# Editing a minibinder against a Ruegeria HEAT repeat protein

The target was a HEAT repeat protein from Ruegeria, possibly a single domain of it. Its site was mostly helical, with many acidic side chains, two arginines and several nonpolar residues.

Target sequence: MATVDDLRNELTDYDGRDPSVLSEIAARHEDQPWFLSSLADLAPDEEAVVSEGATWIIKAMVEKGHDFMPQDVERLVVGLDEVTAWQAQLHICQSLVHMSVPQEVEPILKQWLNPLLDAPRPFVRAWATDALCRLCDKHSDRWNVLEQMSEDKAASVRSRVRNLMTEFGER

The binder had 63 residues and met this site with two helices.

Starting design: NKEKKRKRTIKRIKRDLKALKKEIKQLKNHKENGMSEKEIKAIKKIIKFALERIIEYLEELLQ

Predicted structure:
Amino acid sequence: MATVDDLRNELTDYDGRDPSVLSEIAARHEDQPWFLSSLADLAPDEEAVVSEGATWIIKAMVEKGHDFMPQDVERLVVGLDEVTAWQAQLHICQSLVHMSVPQEVEPILKQWLNPLLDAPRPFVRAWATDALCRLCDKHSDRWNVLEQMSEDKAASVRSRVRNLMTEFGER
Amino acid sequence: NKEKKRKRTIKRIKRDLKALKKEIKQLKNHKENGMSEKEIKAIKKIIKFALERIIEYLEELLQ
Repeated sequence: MATVDDLRNELTDYDGRDPSVLSEIAARHEDQPWFLSSLADLAPDEEAVVSEGATWIIKAMVEKGHDFMPQDVERLVVGLDEVTAWQAQLHICQSLVHMSVPQEVEPILKQWLNPLLDAPRPFVRAWATDALCRLCDKHSDRWNVLEQMSEDKAASVRSRVRNLMTEFGER
Repeated sequence: NKEKKRKRTIKRIKRDLKALKKEIKQLKNHKENGMSEKEIKAIKKIIKFALERIIEYLEELLQ
């Protein structure tokens, strides 16, 4: 807990564009057991660069194979409604495939993801579709989402949908 | 500084209290919202997690 505010102060150096400072912060702390939990607490931060930076680091770490544990997912989920920066939302969507999402919080994540299918940013819509598809237990539910999003205006969304349809197959 | 840290901790408590209020409201209206048993269980878990984190933050303020 005491480390959350120290980490927050480090994240205020992020300019919202160049992630090199975020990579340096991650390199300093990636082996600390408190690090991912603190980032989860900072995801809903009121300062956009703090929220964007914290979620960027979460994404970078899980993509490298670091474990975002079930208790970290639980901490993230409590604050999801306050994650309003589109970059932070995007980072979380991109991260979900790499997380061990507890079954009991899946409905809350699905509830959070559903409105993002209508987000203004095509990349947010595309990656929300990806994340939601992976959380569906039933293939029919997954396929309904893919069919809905296959008609999206943006080519980046339609391309993501085609890749997902290939990955999961028609069934 | 110490004052800024306490202020941020209070903001985090307020955020978790807001989440609690929302989830309790959903439980009170679960029939009107057509909520499944799985969804009800999920909301109860979020309430638990929010309470546990609020307690952590309150203990920090007592330091």

Every structure and binding outcome here is a prediction, with no affinity measurement behind it. Each step made one edit to the best design so far, and the edit was carried forward only if it ranked higher.

## Along the two binder helices

The first step, A50G, left the ranking about the same. Ala50, in the binder's second helix, had only grazed target Val78. With glycine the binder adopted a different pose, in which this position brushed target Trp34. Neither residue made a substantial contact, and alanine stayed.

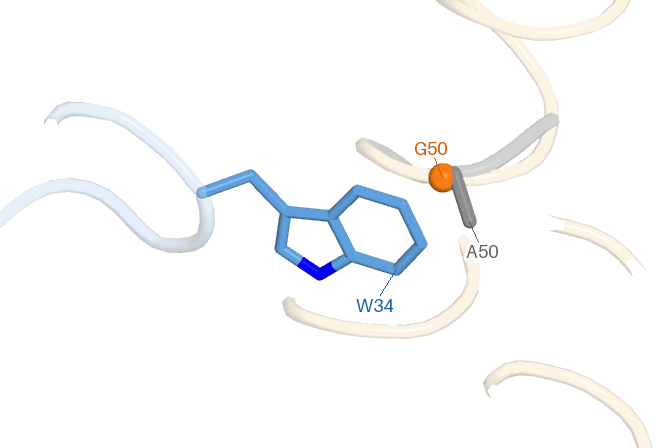
A50G near target Trp34, with the old binder laid onto the new pose, the old side chain in gray, the new residue in orange and the target in blue. The close-ups each come from a single predicted structure, whose polar contacts are dashed; the text goes by what most predictions agree on, which may be fewer bonds.

K11R, in the first helix, was predicted to weaken binding. Binder Lys11 had rested against target Glu46 and formed a salt bridge with it, a close pairing of opposite charges. Arginine did both as well, so the contacts did not explain the loss.

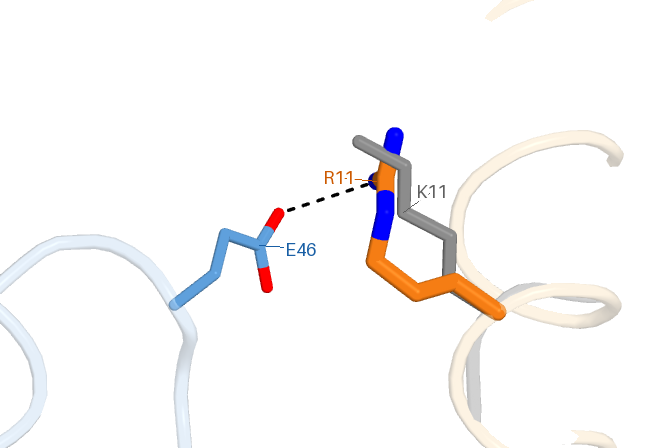
K11R beside target Glu46.

R53K ranked far lower. Binder Arg53 had formed a salt bridge with target Asp41, hydrogen-bonded to the backbone of target Arg75 despite their like charges, and lain against that residue and target Val78. With lysine, the binder could not be placed reliably. Since the charge was preserved, arginine's reach and its broad guanidinium group, which can donate several hydrogen bonds, probably mattered.

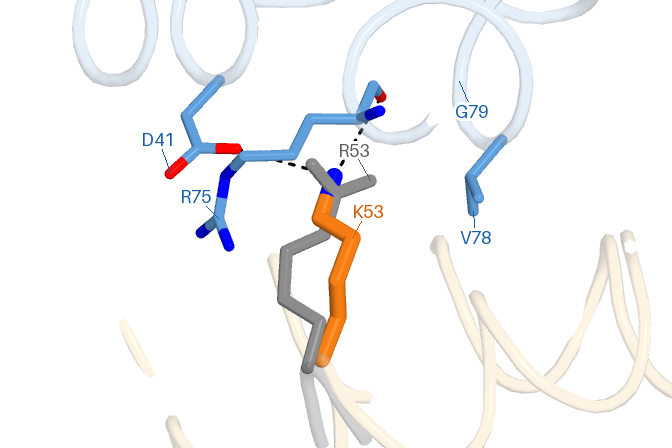
R53K with target Asp41, Arg75, Val78 and Gly79.

With T9I, predicted binding was essentially unchanged. Threonine and isoleucine alike only skimmed target Asp5. Binder Arg12 gained a contact with target Val4, but to no evident benefit.

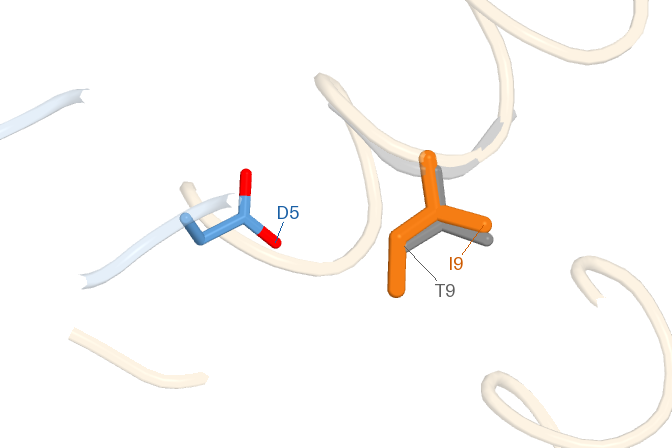
T9I beside target Asp5.

K18L ranked level with the best design so far. Binder Lys18 had formed a salt bridge with target Glu82, whereas leucine found no lasting partner and the pose changed. The bridge may have been dispensable, or the new pose may have compensated for it.

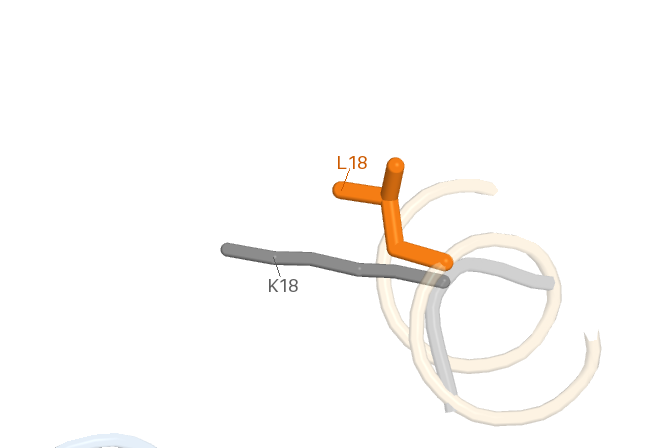
K18L, with the old binder laid onto the new pose.

K45R was predicted to impair binding. Binder Lys45 had leaned on target Glu104. Arginine kept that contact and added packing and a salt bridge with target Glu74, while binder Arg15 gained a hydrogen bond to the backbone of target Asp41. These gains left the outcome unexplained, a reminder that extra contacts need not make a better design.

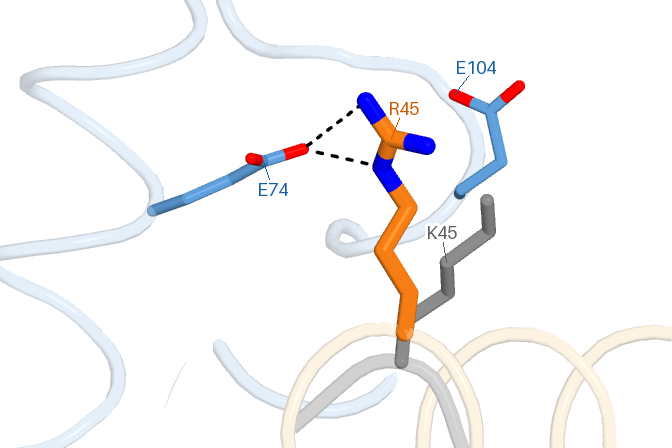
K45R with target Glu74 and Glu104.

After E56L, the design ranked far lower. Binder Glu56 had paired with target Arg75 in a salt bridge, and the leucine variant had no dependable bound arrangement. The acid may have offset the repulsion between target Arg75 and binder Arg53, a job that a nonpolar side chain cannot do.

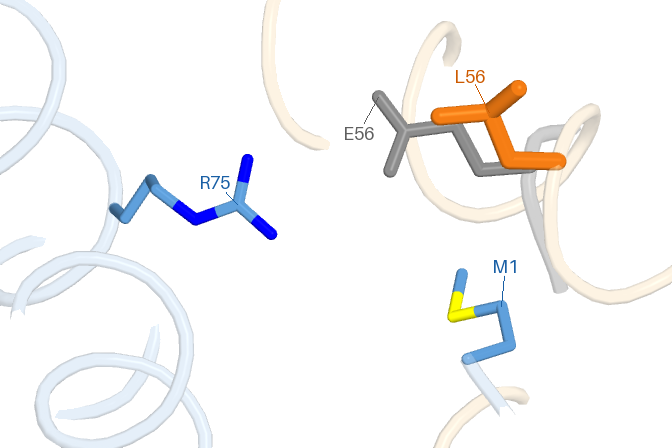
E56L with target Met1 and Arg75.

Predicted binding was weaker with K11N. The short, neutral asparagine hardly reached target Glu46, giving up the packing and salt bridge of binder Lys11. That loss was a plausible cause, although arginine's earlier result suggested that a salt bridge alone was not enough and that lysine fitted this spot particularly well.

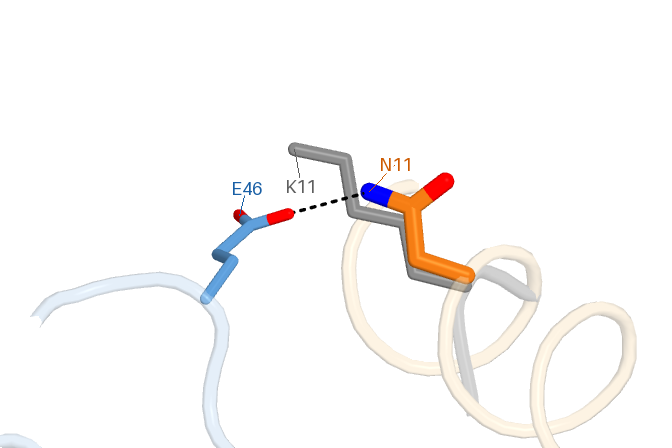
K11N beside target Glu46.

R53I ranked far lower, and no convincing complex emerged. Isoleucine could in principle pack against target Val78, but it could not reproduce the bonds from binder Arg53 to target Asp41 and the Arg75 backbone. As with lysine, the likely problem was the missing guanidinium group. The starting design remained the best design so far.

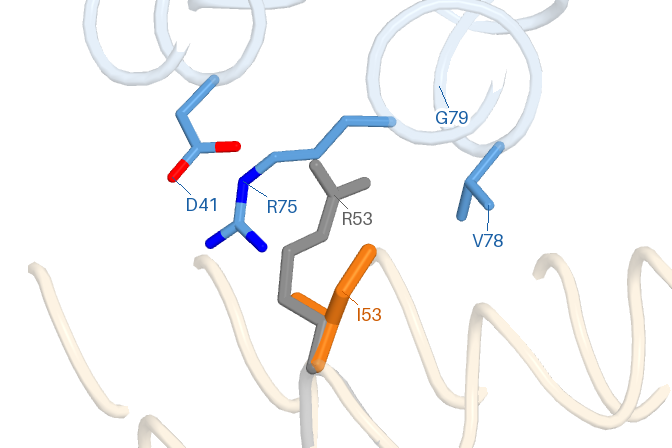
R53I with target Asp41, Arg75, Val78 and Gly79.

## Facing the target's N-terminal helix

R8N was predicted to strengthen binding and was carried forward. Binder Arg8 had pressed against the target's own Arg8, bringing two positive charges together. Asparagine made only light contact with target Asp5 and Arg8. Relief of that repulsion probably accounted for the gain, even though binder Glu56 now came close to the like-charged target Asp41.

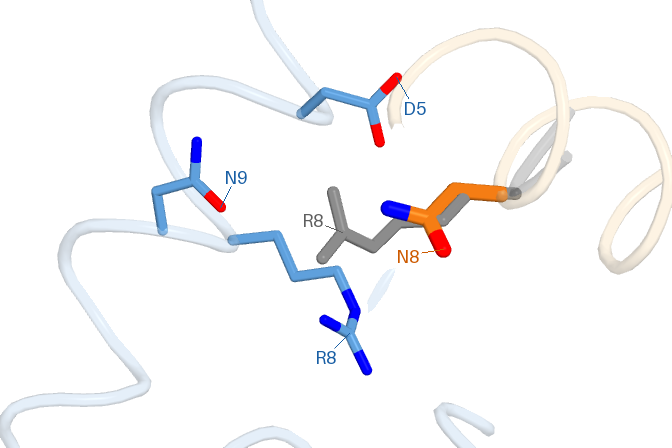
R8N with target Asp5, Arg8 and Asn9.

## Around target Glu74 and Pro107

K45Y, made on the design carrying R8N, ranked lower. Where binder Lys45 had touched target Glu104, tyrosine lay against target Glu74, Glu104 and Val105 and hydrogen-bonded to Glu74. Binder Phe49 gained contacts with target Arg75 and Val78, and binder Glu56 no longer sat close to target Asp41. However, binder Ile46 lost its packing against target Ile108, which may have outweighed those gains.

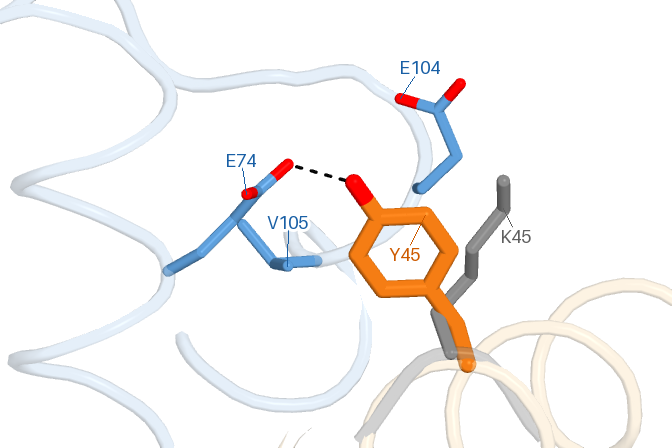
K45Y with target Glu74, Glu104 and Val105.

With F49L, the binder was predicted to bind more tightly. Binder Phe49 had rested on target Glu74, and leucine kept that contact while also meeting the nonpolar target Val78. Binder Lys45 gained salt bridges with target Glu74 and Glu104, and binder Lys18 settled against target Glu82. The smaller side chain perhaps let the helices seat better. The best design so far now carried R8N and F49L.

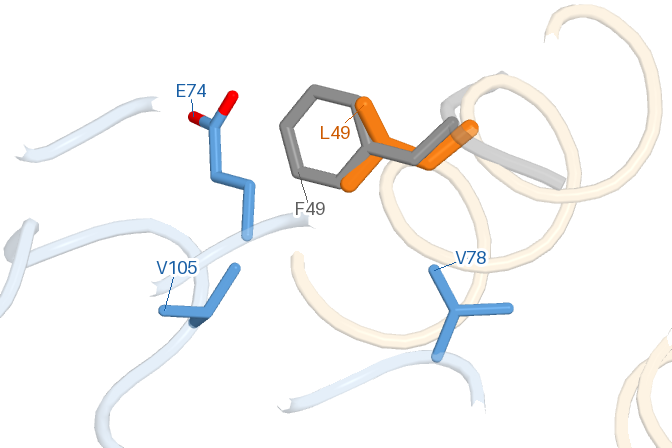
F49L with target Glu74, Val78 and Val105.

K38E made no appreciable difference to the ranking. Binder Lys38 had formed salt bridges with target Glu106 and Asp137 and lain against target Pro107, while glutamate merely brushed the proline. Tolerance of a charge reversal suggested that these bridges contributed little. The edit was not kept.

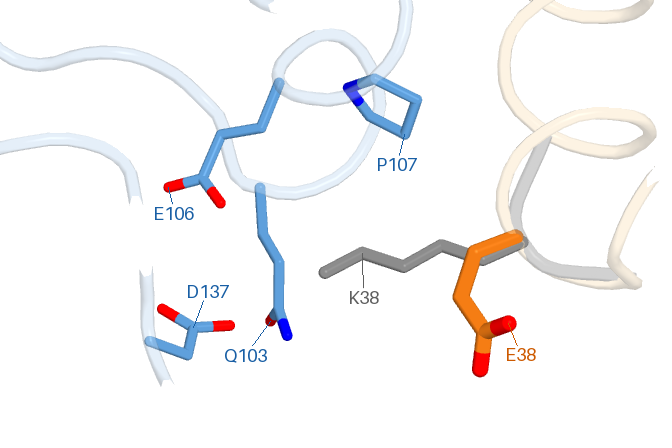
K38E with target Gln103, Glu106, Pro107 and Asp137.

K45Y, tried again with binder Leu49 in place, ranked about the same and was not kept. Tyrosine traded lysine's salt bridges for a hydrogen bond to target Glu74 and packing against target Glu74, Glu104 and Val105. This time binder Ile46 held on to target Ile108, which might explain why the same edit fared differently beside a different neighbor.

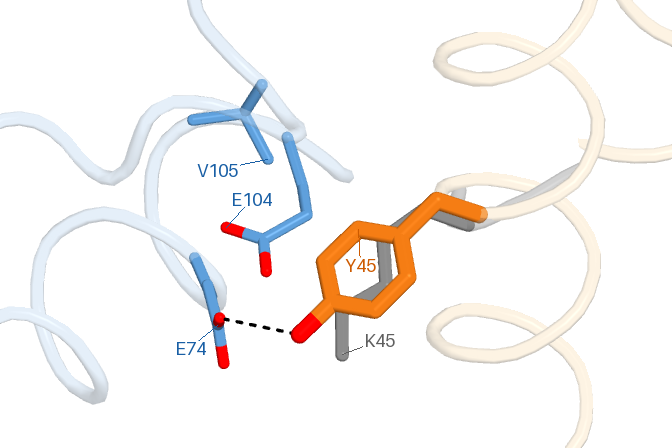
K45Y in the Leu49 binder, with target Glu74, Glu104 and Val105.

## Target Asp41, the binder's loop and target Glu82

Y57W left predicted binding about where it was. Binder Tyr57 had hydrogen-bonded to target Asp41, whereas tryptophan packed against target Val4 and Asp41. Binder Lys4 also drew near the positive target Arg8. Gains and losses may have balanced, and tyrosine stayed.

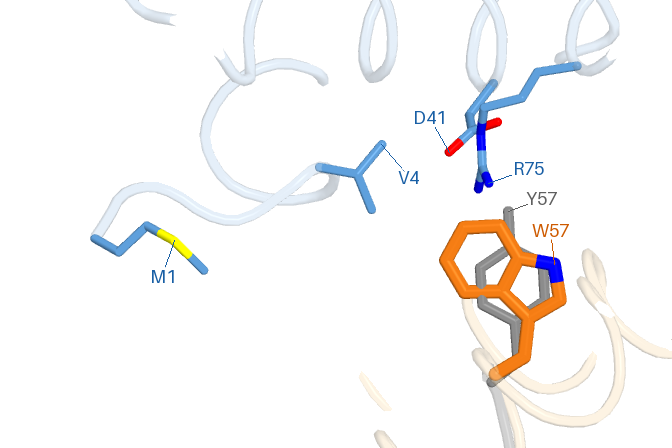
Y57W with target Met1, Val4, Asp41 and Arg75.

M35L ranked neither higher nor lower. In this binder loop, neither methionine nor leucine kept steady contact with the target, which probably explained the lack of effect.

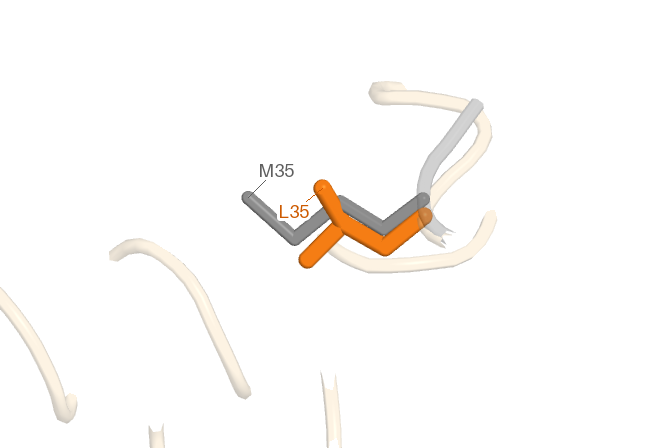
M35L in the binder's loop.

R53E ranked far lower, leaving no trustworthy model of the complex. In the earlier pose, glutamate would have set a negative charge near target Asp41, where binder Arg53 had made its salt bridge. Any attraction to target Arg75 apparently could not compensate. Together with lysine and isoleucine, this pointed to a specific need for arginine.

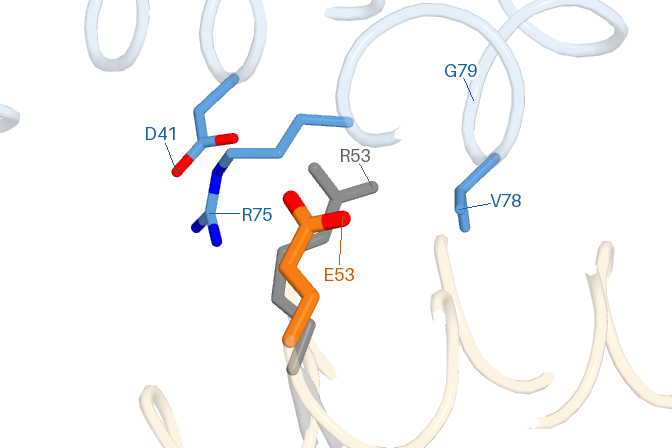
R53E laid onto the earlier design's pose, with target Asp41, Arg75, Val78 and Gly79.

K18R brought no clear change in predicted binding. Arginine preserved the salt bridge from binder Lys18 to target Glu82 but lost the accompanying packing. Given leucine's similar outcome, this position appeared tolerant, and lysine stayed.

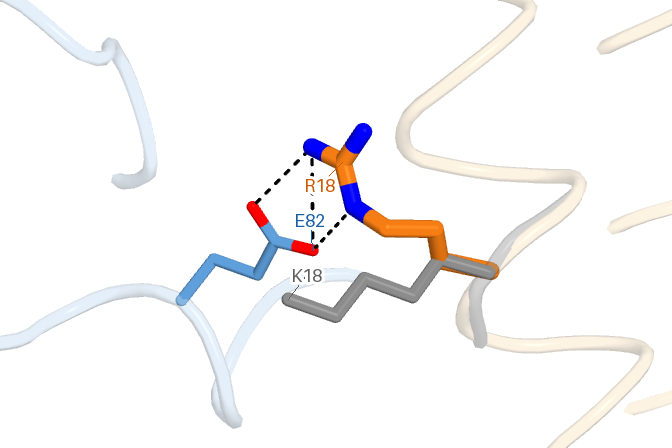
K18R beside target Glu82.

## The whole interface

The best design overall carried R8N and F49L. It ranked far higher than the starting design, and its interface was predicted with confidence. In this final model, binder Asn8 hydrogen-bonded to target Asp5.

Final design: NKEKKRKNTIKRIKRDLKALKKEIKQLKNHKENGMSEKEIKAIKKIIKLALERIIEYLEELLQ

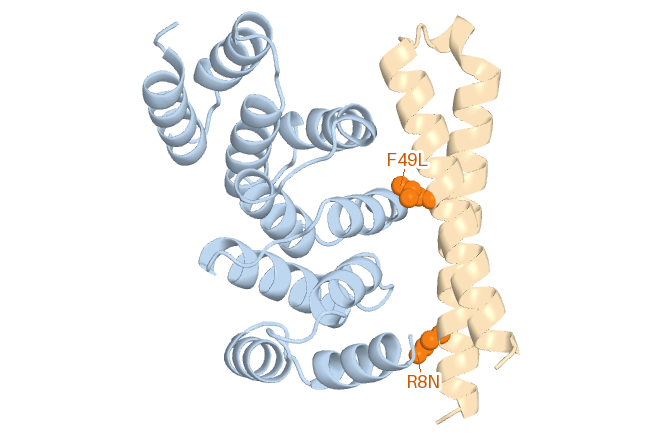
The final complex, with the target in pale blue, the binder in pale orange and the side chains from R8N and F49L as orange spheres.

Above all, the predictions favored arginine at binder position 53 and glutamate at 56, engaging target Asp41 and Arg75. Every replacement tried at either position ranked far lower. They also favored lysine at binder position 11 opposite target Glu46, neutral asparagine at 8 opposite target Arg8, and leucine over phenylalanine at 49 beside target Val78. Nothing tried at binder position 45 surpassed lysine, which bridged target Glu74 and Glu104. Binder Ala42 and Ile46 covered the nonpolar target residues Val77, Pro107 and Ile108, but were never edited, so their importance remained untested.

Binder positions 9, 18, 35, 38, 50 and 57 tolerated the edits tried. The predictions argued against disturbing the binder's Arg53 and Glu56, placing a positive charge at binder position 8, and treating lysine and arginine as interchangeable at positions 11, 45 and 53.